Student: This site mixes exposed greasy side chains with charges of both signs. How does an antibody cover the grease while keeping the charges satisfied?

Tutor: That is the problem posed by the ATP synthase epsilon chain from Psychromonas. The structures and binding effects here all come from computation, and none is measured.

Student: The target sequence is: MAAQIQLKILLPYATFAEKLDVERIVAETNLGFIGILPNRLDCSAVLTAGIFCYQCKNKAEVFIAVDQGILVKTGFNVLVSVRRAIGQADLSRLHALVKKEFLVVDENEKRLQATMVKLETGFLRQLGNFQHQ

The starting antibody Fv is: VH: DVQLQESGPSLVKPSQTLSLTCSVTGDSISDEAWSWIRKFPGNRLEYMGYVEDKENPYYNPSLKSRISITRDTSKNQYYLDLNSVTTEDTATYYCANGSLDYWGQGTLVTVSA VL: DIVLTQSPATLSVTPGNSVSLSCRASQSVVAFLHWYQQKSHESPRLLIKFTNDRESGIPSRFSGSGSGTDFTLSINSVETEDFGMYFCQQDLLGLYTFGGGTKLEIK

Computed backbone of the complex, before any changes:
């Protein structure tokens, strides 16, 4: 009998999915896709907003758009804790949904940080120029 | 003990619809995904798509406008329809399970005037 | 699409010798690379799944290795029954693709 993953996907207030016969998992990290198989080493990973996929033997791939979270594999148990998750069959729609819904807040935070750095740098340059005068 | 067997015409004329049947024995087709793959002359394999119980079928984008994969659980069969065929669709067609570890024998379909 | 390039296209070997067949992916498939054998007038037969997991009933002289973009099927001490076509296949996400094949033939 081939070994199988027991997968649980958690949201802050609910269990999104629980599957006991998973053959493989694919998830996105900031360094690219990672793959989880039953007979591979335990691991943990920080997930970025992106596509999460799992597949039971002889079943269709299940695609899920997930927000940021973590994945921990311990033996044959995989626990995934993410901020949000939305299931869809159409992979192209999930990519668009991730980009529109899950990444927008991060873009605003990045723009604010960049703006703050520019303001701080400009202020320090002005202060430096004043002191040299 | 799962066995798959392709059936259908061996010769199809250009512009017609190629229709094949896969008969599955030794297991029910319910609740699983079932695939079609073809092998062209010259040994190039192409995954065509799958069908499953409740979800939309998945189709290779290169075939999406021409392909339909359907099933009939009461007959334990699933089907391939490929519209508007050309001679470039000449290939050996295989049915297979979702994990691609059980394959049918394959059936050669020649598209010729 | 993820393109799988197999080399060499043809490999001639004397039975008893060992060989390695190469499969290179156009982008990382992580470990989701599988190997099939197809003899004349037969259906493809799964040999190795997920890079190195030998399928039940496959002789131990077959082994797989690699990761990311570069994968190898090794056959230790080739037997006369091993001659035929070998294909790699990837199933990372969405569309599954196959390599062009390597023909293993007697020298």
């Amino acid at each position: 009998m081939a070994a199988q993953i027991q997968l649980k996907i958690l949201l802050p207030y609910a269990t999104f999915a629980e599957k006991l016969d998973v053959e493989r998992i694919v998830a996105e990290t900031n360094l690219g896709f990672i793959g989880i198989l039953p007979n591979r080493l335990d691991c943990s990973a920080v997930l970025t907003a992106g596509i999460f996929c799992y597949q039971c033997k002889n079943k269709a791939e299940v695609f899920i758009a997930v927000d940021q979270g973590i994945l921990v594999k311990t033996g044959f148990n995989v626990l995934v804790s993410v901020r949000r998750a939305i299931g869809q069959a159409d992979l192209s729609r999930l990519h668009a949904l991730v980009k529109k819904e899950f990444l927008v807040v991060d873009e605003n935070e990045k723009r604010l940080q960049a703006t703050m750095v520019k303001l701080e740098t400009g202020f320090l340059r002005q202060l430096g120029n004043f002191q040299h005068q | 003990d799962v066995q798959l067997q392709e059936s259908g015409p061996s010769l199809v004329k250009p512009s017609q619809t190629l229709s094949l049947t896969c008969s599955v024995t030794g297991d029910s087709i319910s609740d699983e995904a079932w695939s079609w793959i073809r092998k062209f002359p010259g040994n190039r394999l192409e995954y065509m798509g799958y069908v499953e119980d409740k979800e939309n079928p998945y189709y290779n984008p290169s075939l999406k406008s021409r392909i339909s994969i359907t099933r009939d659980t009461s007959k334990n069969q699933y089907y391939l329809d490929l519209n508007s065929v050309t001679t470039e669709d000449t290939a050996t067609y295989y049915c297979a399970n979702g994990s691609l570890d059980y394959w049918g024998q394959g059936t050669l379909v020649t598209v010729s005037a | 699409d993820i393109v799988l390039t197999q080399s060499p296209a043809t490999l001639s070997v004397t039975p008893g010798n060992s060989v390695s067949l190469s499969c290179r992916a156009s982008q990382s498939v992580v470990a989701f690379l599988h190997w099939y054998q197809q003899k004349s007038h037969e259906s493809p037969r799964l040999l190795i799944k997920f890079t190195n997991d030998r399928e039940s009933g496959i002789p131990s002289r077959f082994s797989g290795s690699g990761s990311g973009t570069d994968f190898t099927l090794s056959i230790n001490s080739v037997e006369t029954e091993d001659f035929g076509m070998y294909f790699c296949q990837q199933d990372l996400l969405g569309l599954y693709t196959f390599g062009g094949g390597t023909k293993l033939e007697i020298k």

Tutor: Numbering runs sequentially along each chain. In the model, the heavy chain grips the target's K57 to A60 loop, while the light chain covers the strands bearing R24, V26 and F33.

Student: The first mutant swaps heavy-chain Y to R at position 50 and light-chain Y to E at position 96. Y50 rests on target A60; Y96 hydrogen-bonds to target Q55 and E61. Which way does predicted binding move?

Tutor: Sharply down, with no reliable pose. An acid facing E61 may be repelled, but either swap could be responsible.

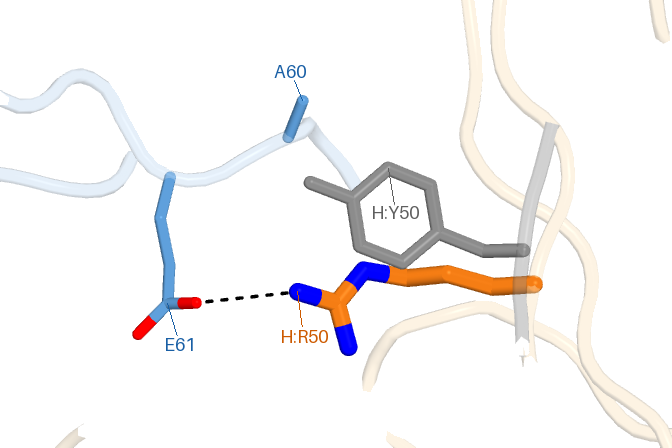
Heavy-chain Y to R at position 50 near target A60 and E61, with the old side chain gray, the new orange and target residues blue. Each close-up shows one of several predicted models, with close polar atoms joined by dashes; some don't hold up in repeat predictions, and the text doesn't count them.

Student: Next come heavy-chain N to H at position 97 and light-chain F to Q at position 32. N97 hydrogen-bonds to target N58; F32 lies against target R24, V26 and G35. Is the predicted effect positive, negative or null?

Tutor: Strongly negative, and the pose is uncertain. Glutamine probably cannot replace the ring's broad surface, though the histidine may also hurt.

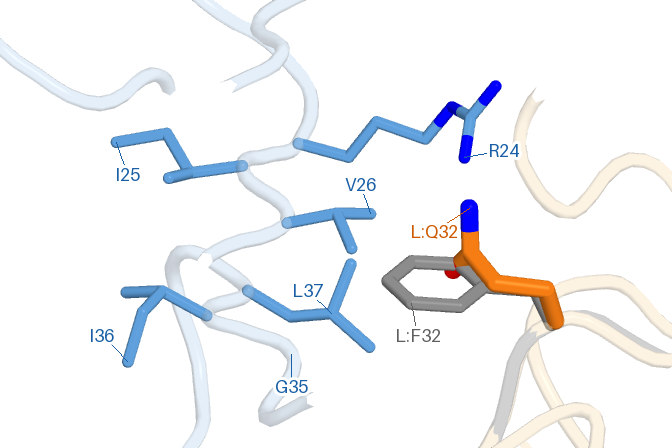
Light-chain F to Q at position 32, overlaid on the earlier pose near target R24, V26 and G35.

Student: Take heavy-chain D to Q at position 31 with light-chain G to I at position 94. Their backbones hydrogen-bond to target K59 and E61, respectively. More or less avid than the incumbent?

Tutor: Far less, by prediction, without a trustworthy pose. Isoleucine might crowd a turn that suits glycine, but the swaps cannot be separated.

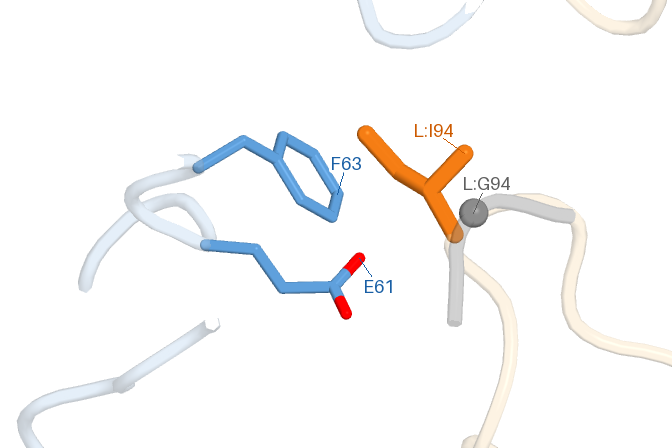
Light-chain G to I at position 94, overlaid on the earlier pose near target E61 and F63.

Student: Consider heavy-chain E to Q at position 52 and P to I at position 57. E52 grazes target A60, and P57 has no lasting contact. Bad news for binding?

Tutor: No, the prediction is good news, and this becomes the incumbent. Q52 nestles against A60 and hydrogen-bonds to its backbone; I57 makes no lasting contact. The pose shifts, bringing heavy-chain N56 onto A60 and costing heavy-chain S99 its bond to the target's N58 backbone. A neutral amide may suit this spot better than an acid, although replacing proline could also matter.

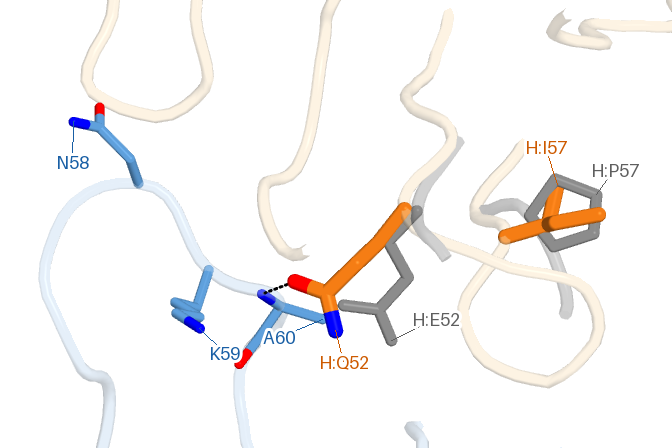
Heavy-chain E to Q at position 52 and P to I at position 57, with the old binder overlaid on the new pose near target N58, K59 and A60.

Student: Say we swap light-chain L to G at position 92. L92 touches target V26, and its backbone bonds to target R24. Gain, loss or no real change?

Tutor: A large predicted loss, with no dependable pose. Glycine presumably uncovers V26 and loosens the loop holding R24.

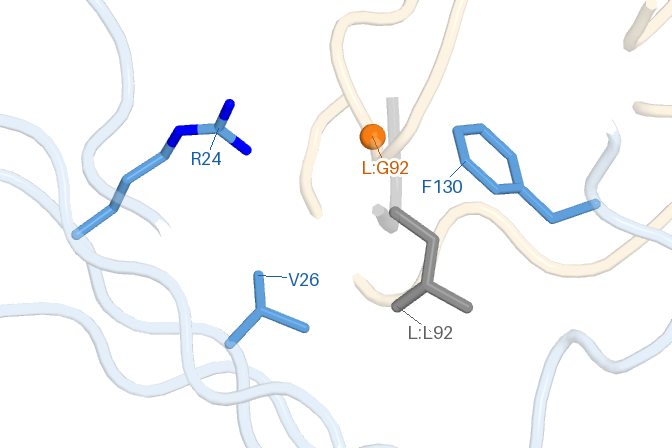
Light-chain L to G at position 92, with target R24, V26 and F130.

Student: Heavy-chain D31 has that backbone bond to target K59. Swapping D to V at position 31 would impair recognition. True?

Tutor: True, and severely so in the model. V31 only brushes K59. The pose shifts: heavy-chain Q52 meets K59, while light-chain L93 leaves target F63. Although the bond came from the backbone, the acid may have helped position it beside the lysine.

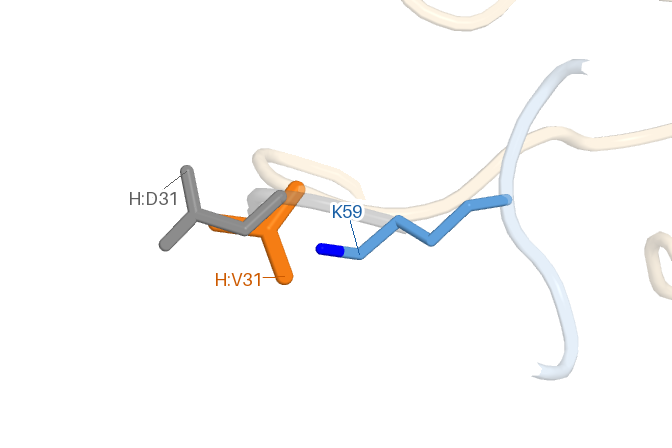
Heavy-chain D to V at position 31, with target K59.

Student: Now heavy-chain G to D at position 98, with light-chain L to V at position 93. G98 skims target N58; L93 sits among target V26, F33, C53 and F63. Where does binding go?

Tutor: Predicted binding deteriorates steeply, and no pose is convincing. Valine may be too short for that hydrophobic cluster, or aspartate may crowd N58.

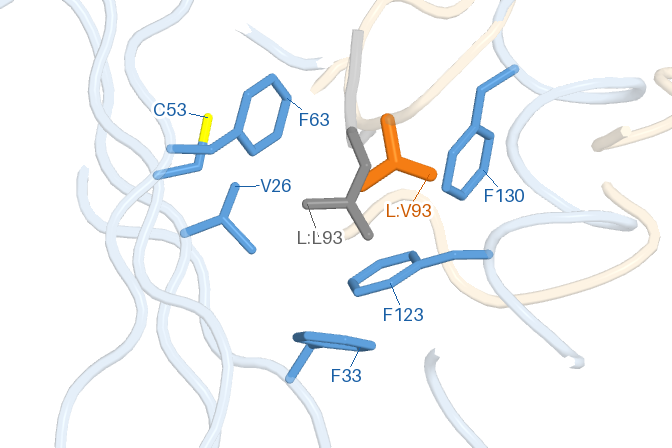
Light-chain L to V at position 93, overlaid on the earlier pose near target V26, F33, C53 and F63.

Student: Light-chain V30 leans on target F33. What sign is the effect of V to Y at position 30?

Tutor: The computed effect is heavily negative, leaving the pose unresolved. Stacking two rings sounds attractive, but there may be room only for a compact side chain.

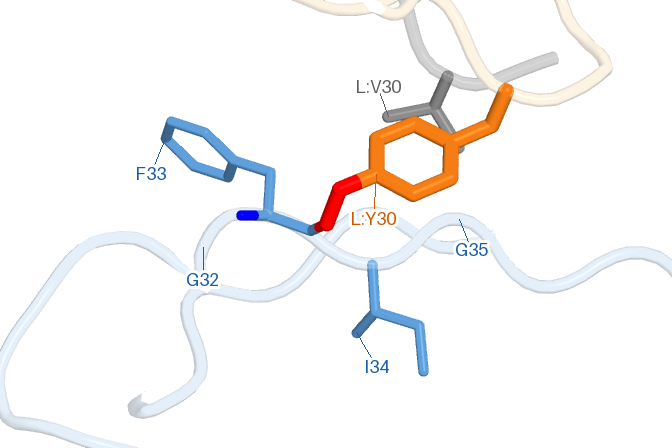
Light-chain V to Y at position 30, with target G32, F33, I34 and G35.

Student: Light-chain F32 now touches target L37 as well as R24, V26 and G35. Does F to N at position 32 bind more or less avidly?

Tutor: Much less avidly, the model predicts, with no credible pose. This swap stands alone and agrees with the glutamine mutant: an amide seems a poor cover for this patch.

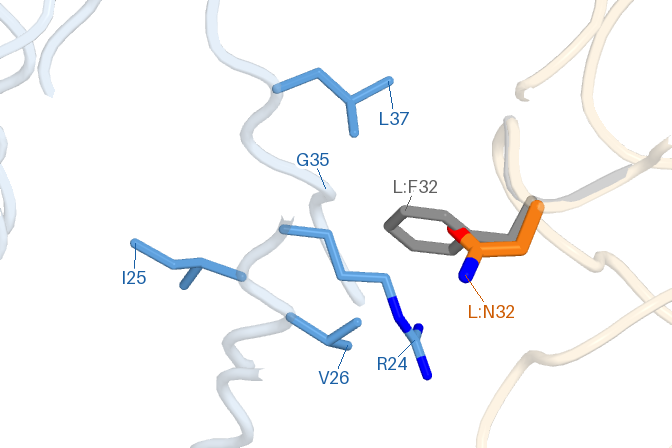
Light-chain F to N at position 32, overlaid on the earlier pose near target R24, V26, G35 and L37.

Student: Try light-chain F to R at position 50 and G to A at position 94. F50 contacts target E23, R24 and L37, and its backbone bonds to R40; G94 holds target E61. Is that bad news?

Tutor: Yes, very bad for predicted binding, and the pose is in doubt. Target R24 and R40 could repel arginine. Alanine may contribute, but neither swap at 94 appears alone.

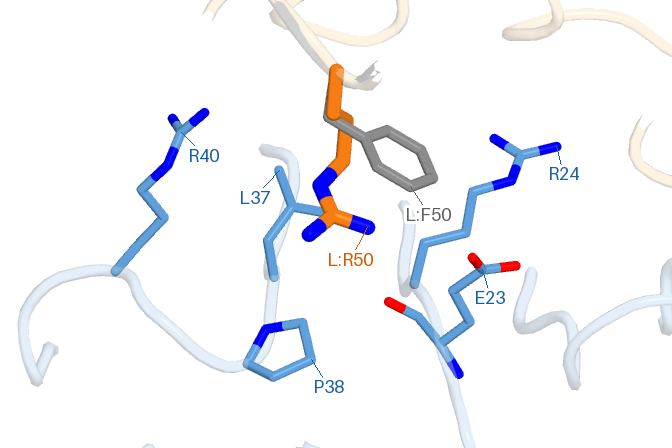
Light-chain F to R at position 50, overlaid on the earlier pose near target E23, R24, L37 and R40.

Student: Suppose we swap heavy-chain N to K at position 56 and light-chain L to M at position 95. N56 rests on target A60; L95 has no stable contact. Gain or loss?

Tutor: No real change is predicted, so the incumbent stays. The pose shifts, but K56 still meets A60 and M95 finds no stable partner. Both positions seem tolerant.

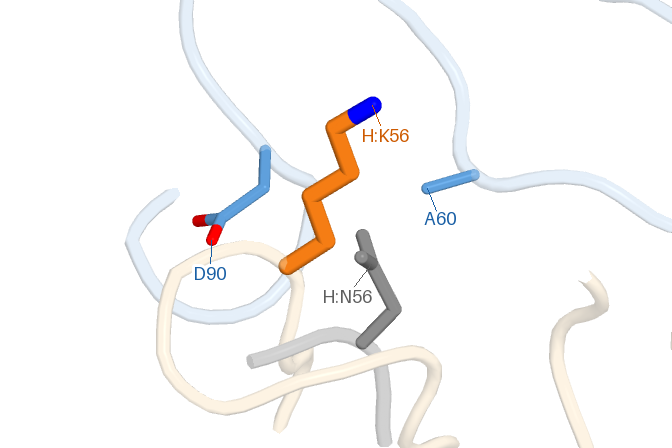
Heavy-chain N to K at position 56, with target A60 and D90.

Student: Light-chain N52 hydrogen-bonds to target R40. Is it true that N to V at position 52 would impair recognition?

Tutor: Not true; predicted recognition improves, and this mutant takes over. V52 hardly reaches R40, but salt bridges appear between light-chain D53 and R40, and between light-chain K49 and target E23. Removing the amide may free R40 for a charged partner.

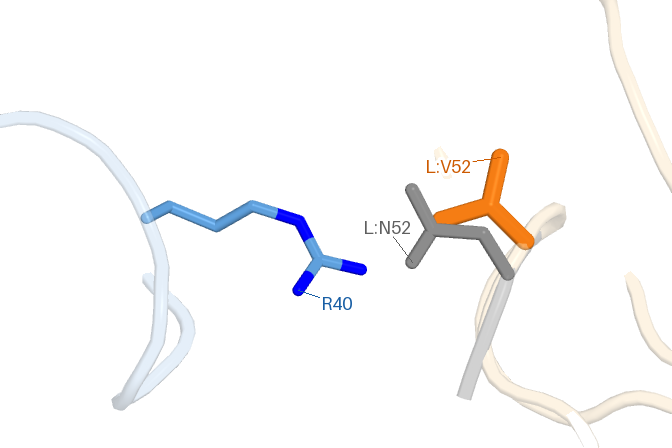
Light-chain N to V at position 52, with target R40.

Student: Light-chain D91 bonds to target R24 through its backbone. Which direction for D to H at position 91?

Tutor: Upward: modelled binding improves, giving a new incumbent. H91 keeps the backbone bond, adds hydrogen bonds to R24 and target E61, and lies against E61. Histidine can both donate and accept, which probably suits these opposite charges, whereas aspartate may repel E61.

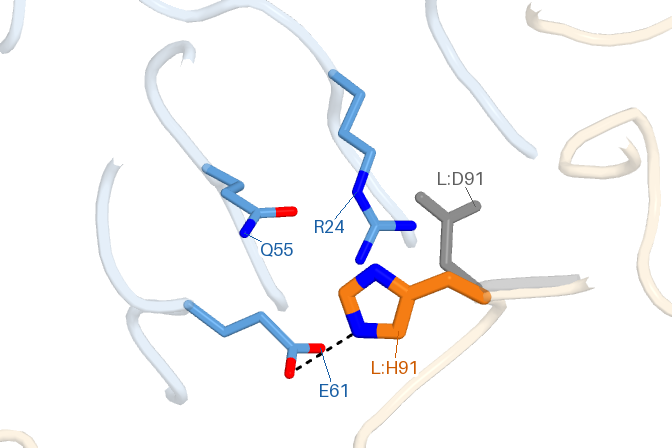
Light-chain D to H at position 91, with target R24, Q55 and E61.

Student: Heavy-chain E32 rests against target N58. Is E to H at position 32 positive, negative or null?

Tutor: Essentially null in the prediction, so E32 stays. H32 makes the same contact, suggesting that the charge matters little here.

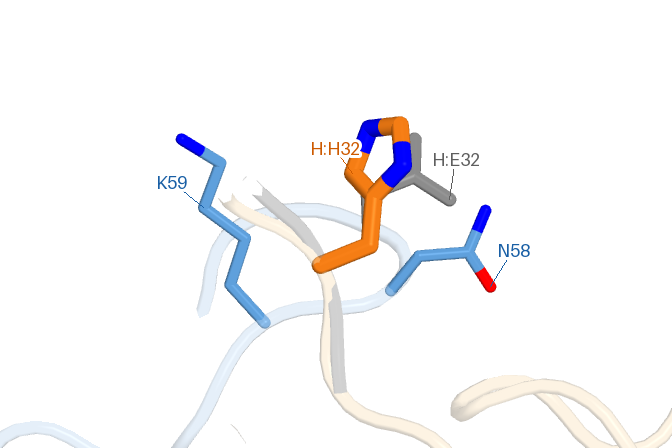
Heavy-chain E to H at position 32, with target N58 and K59.

Student: Which design is best overall?

Tutor: The one carrying heavy-chain Q52 and I57 with light-chain V52 and H91. Its predicted binding is far better than the start's, and its modelled interface is confident.

Its sequence is: VH: DVQLQESGPSLVKPSQTLSLTCSVTGDSISDEAWSWIRKFPGNRLEYMGYVQDKENIYYNPSLKSRISITRDTSKNQYYLDLNSVTTEDTATYYCANGSLDYWGQGTLVTVSA VL: DIVLTQSPATLSVTPGNSVSLSCRASQSVVAFLHWYQQKSHESPRLLIKFTVDRESGIPSRFSGSGSGTDFTLSINSVETEDFGMYFCQQHLLGLYTFGGGTKLEIK

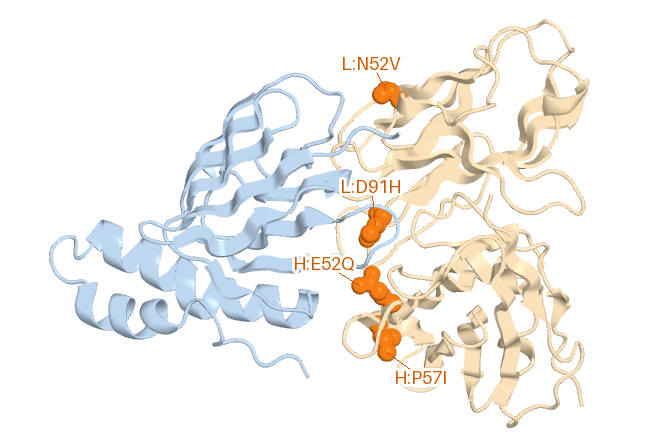
The final complex, with the target pale blue, the binder pale orange and side chains that differ from the start as orange spheres.

Student: So what does this target want?

Tutor: The predictions favor closely fitted hydrophobic cover from the light chain: compact V30, aromatic F32 and L92, probably with F50 and L93. Around it, they favor light-chain H91 between target R24 and E61, and V52 leaving D53 and K49 to pair with target R40 and E23. On the heavy chain, they favor keeping D31 by target K59, with Q52 bonding to A60, N97 and S99 to N58, and D101 pairing with K57.

They disfavor bulk at light-chain 30, amides at 32, glycine at 92 and valine at heavy-chain 31. Enlarging light-chain G94 or adding charges beside like charges also looks risky, though that evidence comes from paired swaps.